# Shaping an antibody interface against a TusE/DsrC/DsvC sulfur relay protein

An arginine projects from a helix of the target, a TusE/DsrC/DsvC family sulfur relay protein from *Desulfococcus*, and meets both chains of the starting antibody Fv.

Target sequence: MATIEFKGKEFDVDEDGFITDYKQWNQEWVEYVKEQEGIDELTDEHHLVVKVLQEYYEKNGIAPMVRVLSKLTKMKLKHIYELFPSGPGKGACKMAGLPKPTGCV

Starting Fv: VH: EVQLQQSGPDLVKPGASVKISCKTSGYTFTIGFIHWVKQSHGKSLEWIGGILVEYGDESYNQKFKDKATMTVDKSSSTGYMELRSLTSEDSAVYYCTRDHPTEDDDFIMAYWGQGTLVTVSS VL: DIQMTQTTSSLSASLGDRVTITCSASQGIDNYLNWYQQKPDGTVKLLIYYASTLESGVPSRFSGSGSGTDYSLTISNLEPEDIATYYCQQDFIAPLTFGGGTKLEIK

Predicted starting complex, target first:
């Protein structure tokens, strides 16, 4: 367990850098992960993926399977990797403030 | 024609490890997952986990995360699953599966290997 | 975890019959439901995915239906090669889980 400080905000993270308390999620966390991923600018597609992940997690208590994420966003897996270089799990789920996924790869 | 050829049956002692192979032919190896599924005698199927071949991302059933390790070798188009610290409860048939070859968004178990019987002798 | 229940573990039917196999989930799974056929020799084959989509090469006498928590596989005009055990499986939430299976026999 560790704490990350970024732009005056603190985030408790697990050993893989995922937020341990979903309620700590904010726009500073999004910026932090954007920089870690090396993403120049977040597009509407990035925001859609994050929103879909958060809505799914809030409803179901767990991240979606990749097949489900692709269906909900209408994006092919390859495109999700283009948006998030570390992929749907280590990239998109992390940016969305979800815990380290067991189902979202 | 898609074929998933698994390694042959294993008779192993308690506490040992076994590594099962799954060779893919007739299918672009990097498309989708390899999933691994357990079937104990007379019982239903249990999902062990899946590995997304192109990116190496693994997803494990929590029940098996300390039992199984999945890997891939792209150069031989072969996936592997190692089972460690074997007990009699690990005696089962183990299947590998592959996803649809033409739809990146349909990550379902479309092709199944023939199964590998693992017997853990007391 | 989502529990998948097939209440009928064994079913006998005559050739030519219409057979329906049911499957229920412990929560809604939004049609993320697949059906598999396991022959007596252990060979497993995908039949239906996303509740009602027929897999390529599967005979049209197989069909899937349902929504929410309740799903069905129907075989119209039962044939001898349909002797098998049928499993439902959800891929909505990890871990992926299977029903207990329904063994179909021809009398």
């Amino acid at each position: 367990m560790a704490t990350i400080e970024f732009k005056g905000k603190e985030f408790d993270v697990d050993e893989d850098g995922f937020i341990t308390d979903y309620k700590q999620w904010n726009q500073e966390w999004v910026e932090y992960v954007k920089e870690q991923e090396g993403i120049d600018e977040l597009t509407d597609e990035h925001h859609l993926v994050v929103k879909v992940l958060q809505e799914y997690y809030e409803k179901n208590g767990i991240a979606p399977m990749v097949r489900v994420l692709s269906k909900l966003t209408k994006m092919k897996l390859k495109h999700i990797y283009e948006l998030f270089p570390s992929g749907p799990g280590k990239g998109a789920c992390k940016m969305a403030g979800l815990p380290k996924p067991t189902g979202c790869v | 024609e898609v074929q998933l050829q698994q390694s042959g049956p294993d008779l192993v002692k308690p506490g040992a490890s076994v590594k099962i192979s799954c060779k893919t032919s007739g299918y672009t190896f990097t498309i989708g997952f390899i999933h691994w599924v357990k079937q104990s005698h007379g019982k239903s199927l249990e999902w062990i986990g899946g590995i997304l071949v192109e990116y190496g991302d693994e997803s494990y059933n929590q029940k098996f995360k300390d039992k199984a390790t999945m890997t891939v070798d792209k150069s031989s188009s072969t996936g592997y699953m190692e089972l460690r610290s074997l007990t009699s409860e690990d005696s089962a048939v183990y299947y590998c599966t592959r996803d649809h070859p033409t739809e990146d968004d349909d990550f379902i178990m479309a092709y199944w290997g023939q199964g590998t019987l693992v017997t853990v002798s007391s | 975890d989502i529990q998948m229940t097939q209440t009928t573990s064994s079913l006998s039917a005559s050739l030519g019959d219409r057979v329906t196999i049911t499957c229920s989930a412990s929560q809604g799974i939004d049609n993320y439901l697949n059906w598999y056929q396991q022959k007596p020799d252990g060979t497993v084959k995908l039949l239906i995915y996303y509740a009602s989509t027929l897999e390529s090469g599967v005979p049209s006498r197989f069909s899937g239906s349902g929504s929410g928590t309740d799903y069905s596989l129907t075989i119209s005009n039962l044939e001898p090669e349909d002797i098998a055990t049928y499993y439902c499986q959800q891929d909505f939430i990890a871990p992926l889980t299977f029903g207990g299976g329904t063994k179909l026999e021809i009398k």

Every structure and binding outcome here comes from computation, not experiment. Numbering runs sequentially along each chain; antibody residues are marked VH or VL, and unmarked residues belong to the target. Each variant is compared with its parent, the best design so far.

## The VH loops at Arg67, Leu77 and Tyr81

The first variant is VH D57V+D105S+I108G. In the parent, VH Asp57 hydrogen-bonds to Tyr81, VH Asp105 rests against Lys76 and bonds to the Leu77 backbone, and VH Ile108 lies against Arg67. By the model, this variant is less likely to bind. The valine only grazes Tyr81, the serine and glycine make no lasting contact, and the antibody shifts. A new salt bridge from VH Asp99 to Arg67 apparently cannot offset these losses.

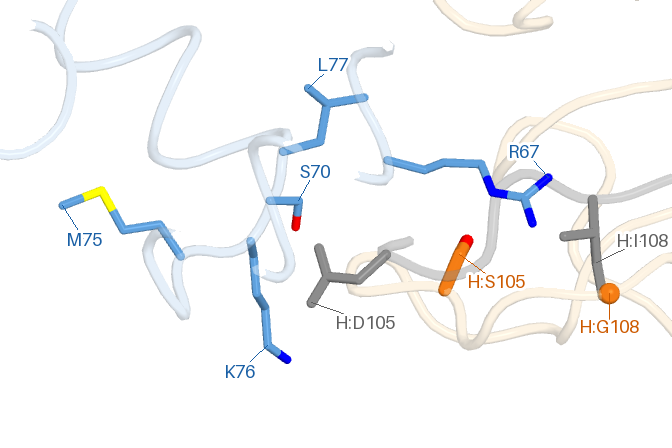
VH D105S and I108G near Arg67, Lys76 and Leu77, with old side chains gray, new ones orange and target residues blue. The close-ups each come from a single predicted structure, whose polar contacts are dashed; a bond that most other predictions lack is treated as absent in the text.

VH L52R+Y55L+D57M+S59Q rewrites much of CDR-H2. VH Leu52, Tyr55 and Asp57 all meet Tyr81, the leucine also touches Leu77, and VH Ser59 brushes the target's C-terminal tail. The model finds the result far less likely to bind. No reliable pose emerges, so it is only a guess that arginine suits the largely nonpolar patch poorly.

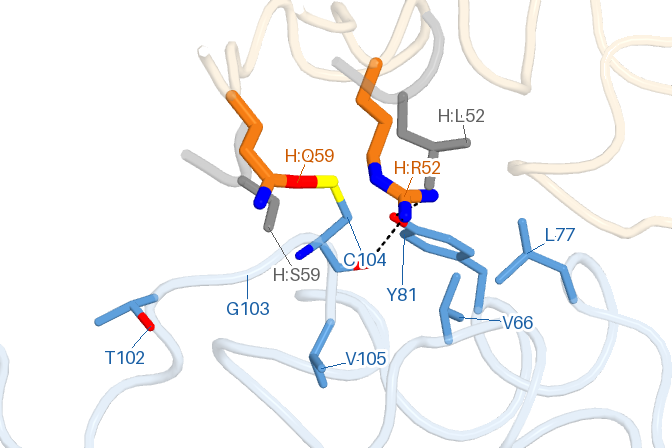
VH S59Q and L52R with Val66, Leu77, Tyr81 and the tail from Thr102 to Val105.

VH F107H replaces a CDR-H3 phenylalanine that sits against Val66, Arg67 and Leu77. Predicted to be more likely to bind, this variant becomes the parent. The smaller, more polar histidine merely skims Arg67, so the contacts do not explain the gain.

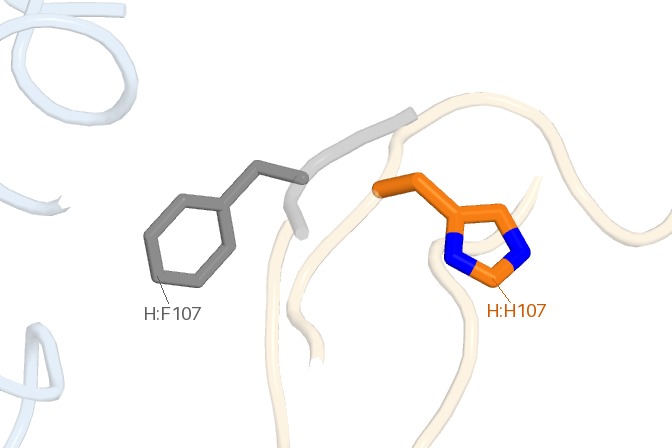
VH F107H, with the old binder laid onto the new pose and no target residue near enough to draw.

In VH Y55F+P101Y+A110L, only the original tyrosine has a steady partner, Tyr81. Binding is less likely, by the model, and the parent stays. VH Phe55 still meets Tyr81, VH Tyr101 reaches Arg67, and VH Leu110 makes no regular contact. The cost could lie in the missing hydroxyl or in extra bulk within CDR-H3.

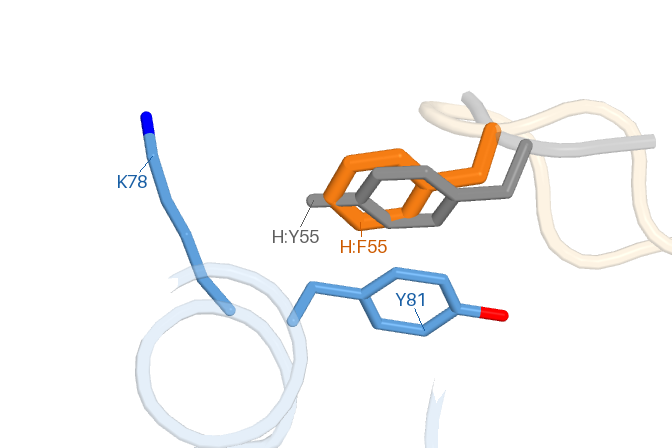
VH Y55F beside Lys78 and Tyr81.

## The VL loops along the Arg67 helix

VH H35K comes together with VL Y32N+Y50E+F92G. VH His35 has no steady target contact, whereas VL Tyr32 leans on Val68 and Lys71, VL Tyr50 on Lys71, and VL Phe92 on Tyr56 and Val68. The model rates the combination more likely to bind, and all four mutations are carried forward. VL Asn32 hydrogen-bonds to Arg67 and Lys71, VL Glu50 and Gly92 touch only lightly, and VH Lys35 remains without a partner. Elsewhere, VH Asp105 regains its bond to Leu77, while VH Asp106 loses a salt bridge to Arg67. Polar groups plausibly suit this basic helix better than aromatic rings, though no single mutation can be credited.

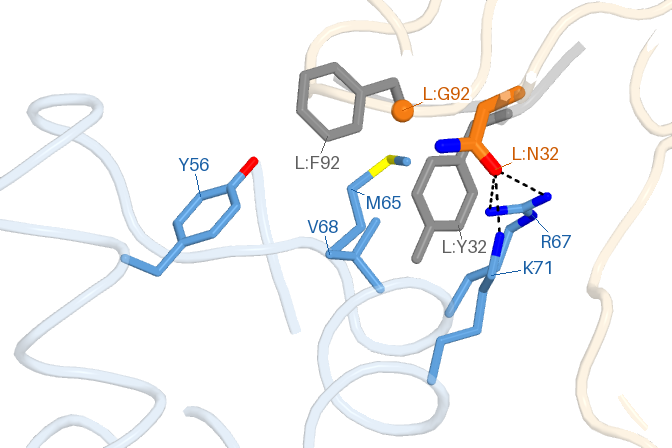
VL F92G and Y32N with Tyr56, Met65, Arg67, Val68 and Lys71.

VL D91T alters a CDR-L3 aspartate that lies against Arg67, holding it by a salt bridge and a backbone hydrogen bond. The threonine variant is computed to be less likely to bind. The backbone bond survives, but a neutral hydrogen bond replaces the salt bridge, and CDR-H3 loses bonds to Lys76 and Leu77. Although VL Glu50 now pairs with Lys71, a negative charge at VL 91 seems to matter.

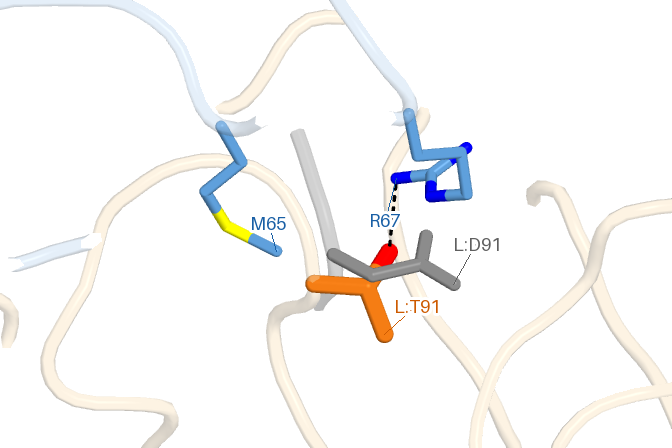
VL D91T next to Met65 and Arg67.

## The C-terminal tail and the Leu77 backbone

VH D57R+S59P is combined with VL E50R+A94P. In the parent, VH Asp57 bonds to Tyr81, VH Ser59 bonds to the Cys104 backbone, and both touch Val105. VL Glu50 grazes Arg67, and VL Ala94 contacts Met65. This variant is far less likely to bind, according to the model, which cannot place it with confidence. Exchanging acids for arginines may repel a basic site, and prolines may distort the loops.

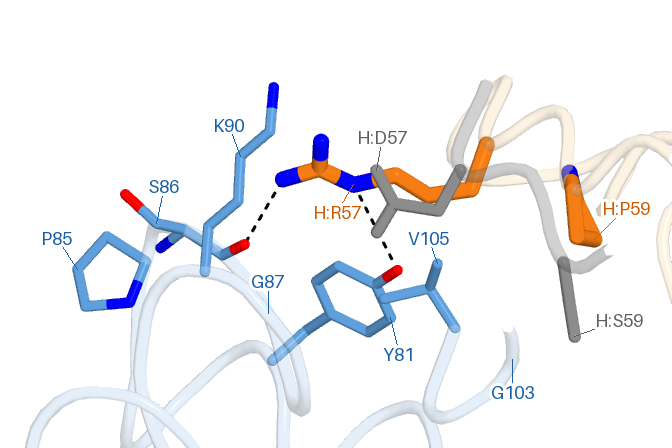
VH S59P and D57R among Tyr81, Ser86, Lys90, Gly103 and Val105.

VH D105Y exchanges the aspartate that touches Leu77 and hydrogen-bonds to its backbone. The modelled likelihood of binding falls. Tyrosine still rests on Leu77 but makes no such bond, and VH Leu52 loses Leu77 while VL Asn32 loses its bond to Lys71. Despite gains elsewhere, including a salt bridge from VH Asp104 to Lys76, a short hydrogen-bond acceptor probably fits here better than a ring.

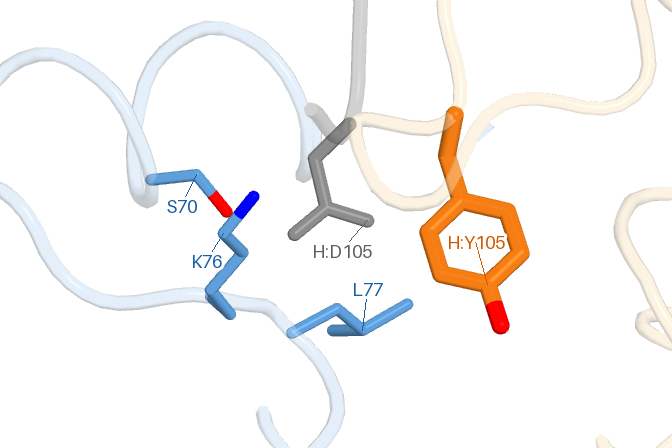
VH D105Y with Ser70, Lys76 and Leu77.

VH Y55F+S59I with VL D91G changes, respectively, a contact with Tyr81, a hydrogen bond to the Cys104 backbone and the salt bridge to Arg67. The model judges this variant far less likely to bind and offers no dependable structure. Losing the acid is a reasonable suspect, given VL D91T, but isoleucine may also crowd the tail.

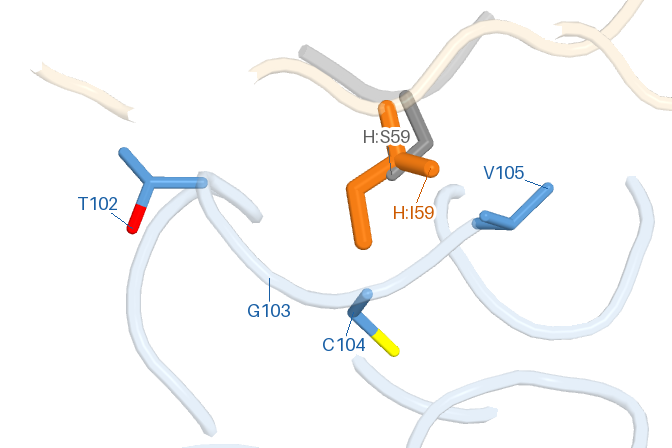
VH S59I beside Thr102, Gly103, Cys104 and Val105.

## Both chains around Met65, Arg67 and Leu77

VH D105L with VL D91N+G92R replaces the aspartates that engage Leu77 and Arg67, along with a glycine that skims Tyr56, Met65 and Val68. By the model, binding becomes far less likely. VH Leu105 only brushes Arg67, and VL Asn91 keeps just its backbone bond to that residue. VL Arg92 gains a hydrogen bond to Tyr56, which presumably counts for less than the two lost carboxylates.

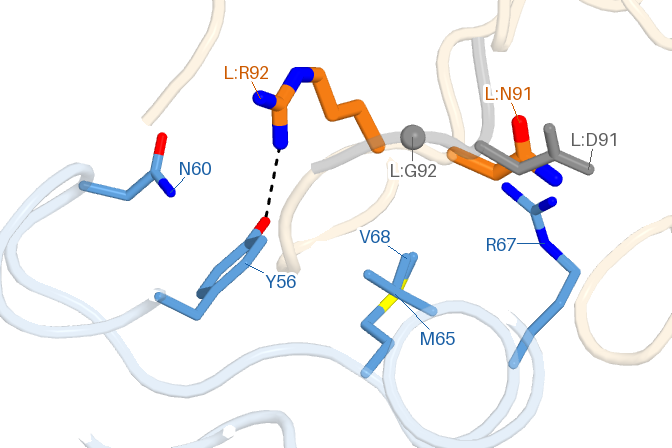
VL D91N and G92R with Tyr56, Asn60, Met65, Arg67 and Val68.

VH L52I accompanies VL D91E+A94Y. The leucine contacts Leu77 and Tyr81, the aspartate pairs with Arg67, and the alanine touches Met65. This variant is more likely to bind in the model and takes over as parent. VH Ile52 keeps both partners and adds Val105, while VL Tyr94 spans Met65 and Gly103. VL Glu91 lies along Arg67 and keeps the backbone bond, though not the salt bridge, and VL Glu50 pairs with Lys71. Fuller coverage of the tail may contribute to the gain.

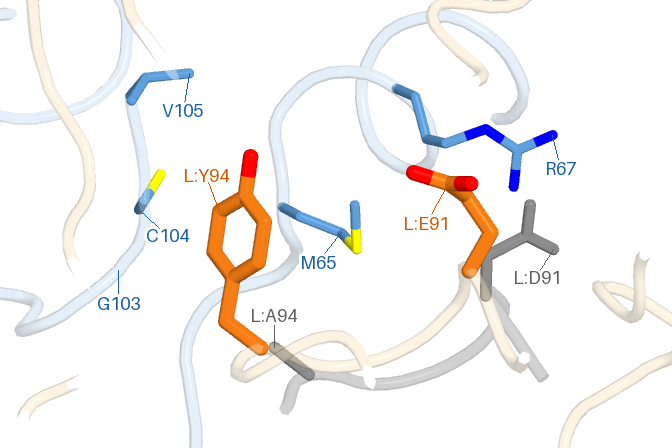
VL A94Y and D91E near Met65, Arg67 and the tail from Gly103 to Val105.

VH D105Y recurs in this new parent, where the aspartate rests on Lys76 and bonds to the Leu77 backbone. The prediction is again a variant less likely to bind. Tyrosine touches Leu77 without the hydrogen bond, and VH Ile52 comes away from Leu77 and Tyr81. The repetition suggests that the ring both forfeits a polar anchor and disturbs nearby packing.

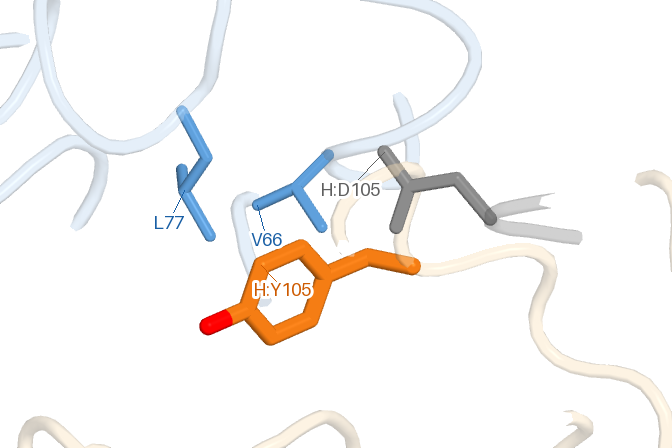
VH D105Y with Val66 and Leu77, the old binder laid onto the new pose.

VL E91D restores the shorter acid in place of the glutamate that lies along Arg67 and bonds to it through the backbone. The reversion is less likely to bind, by the model. The salt bridge returns, yet contacts lapse between VH Ser59 and Gly103, VH His107 and Leu77, and VL Leu96 and Met65. Glutamate's extra length may let the surrounding interface settle better, outweighing one ion pair.

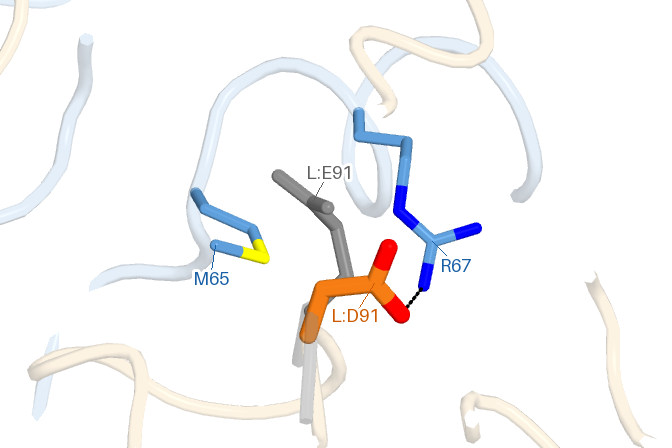
VL E91D alongside Met65 and Arg67.

## The margins at Val68 and the tail

VL G92F puts back the original ring where glycine lightly touches Tyr56, Met65 and Val68. The model finds it about as likely to bind, so the parent is retained. Phenylalanine settles on Val68 with no evident benefit, which suggests that its earlier removal was not the main source of that gain.

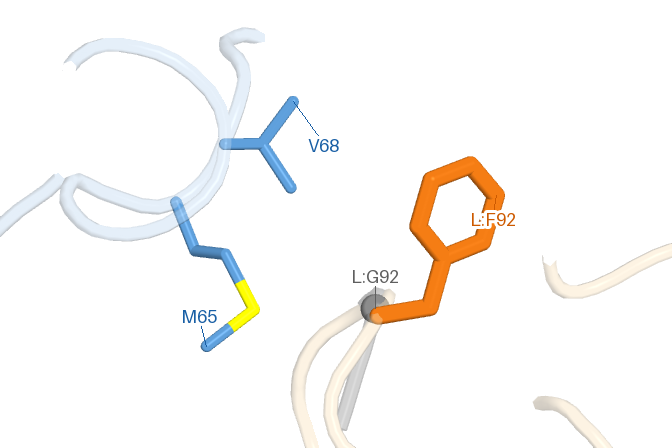
VL G92F with Met65 and Val68.

VH S59N changes a serine that now touches Gly103 and hydrogen-bonds to its backbone. The predicted likelihood of binding is essentially unchanged, and serine is kept. Asparagine bonds to the Thr102 backbone and contacts Val105, while VL Leu96 loses Met65. One hold on the tail appears to substitute for another.

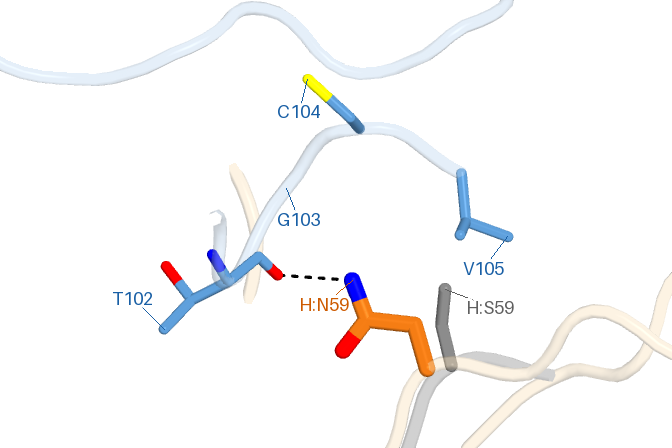
VH S59N against the tail from Thr102 to Val105.

## The interface as a whole

The best design carries VH H35K+L52I+F107H and VL Y32N+Y50E+D91E+F92G+A94Y. By the model, it is far more likely to bind than the starting Fv, and its interface is predicted with confidence.

Final Fv: VH: EVQLQQSGPDLVKPGASVKISCKTSGYTFTIGFIKWVKQSHGKSLEWIGGIIVEYGDESYNQKFKDKATMTVDKSSSTGYMELRSLTSEDSAVYYCTRDHPTEDDDHIMAYWGQGTLVTVSS VL: DIQMTQTTSSLSASLGDRVTITCSASQGIDNNLNWYQQKPDGTVKLLIYEASTLESGVPSRFSGSGSGTDYSLTISNLEPEDIATYYCQQEGIYPLTFGGGTKLEIK

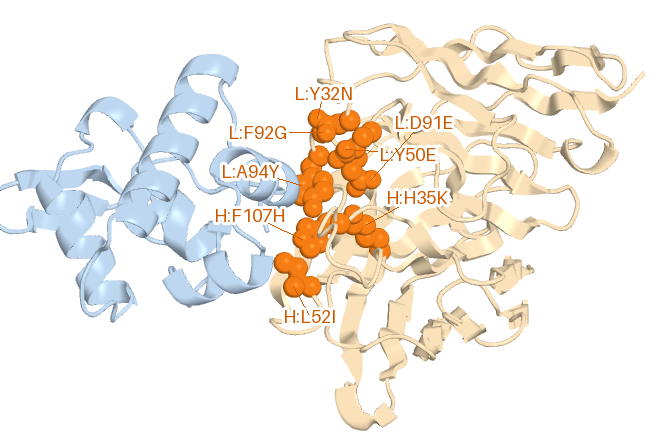
The final complex, with the target pale blue, the binder pale orange and side chains that differ from the start as orange spheres.

The predictions favor a polar, acidic surround for Arg67 and Lys71. VL Asn32 hydrogen-bonds to both and VL Glu50 forms salt bridges with both, although neither is tested alone. Single mutations give firmer guidance: at VL 91 glutamate is preferred to aspartate, and aspartate to threonine. Histidine is preferred to phenylalanine at VH 107, and aspartate, with its bond to the Leu77 backbone, to tyrosine at VH 105.

Around this center, the favored design covers Leu77, Tyr81 and Val105 with an aliphatic residue at VH 52, holds Tyr81 with VH Tyr55 and Asp57, and meets Met65 with VL Tyr94 and Leu96. Support for these choices comes only from contacts and combined mutations. VL 92 accepts glycine or phenylalanine, and VH 59 serine or asparagine.

The predictions argue against removing the acids at VL 91 and VH 105. They also disfavor the combinations that bring arginine or proline into the contact loops, or that strip CDR-H2 of its polar contacts with Tyr81 and the tail.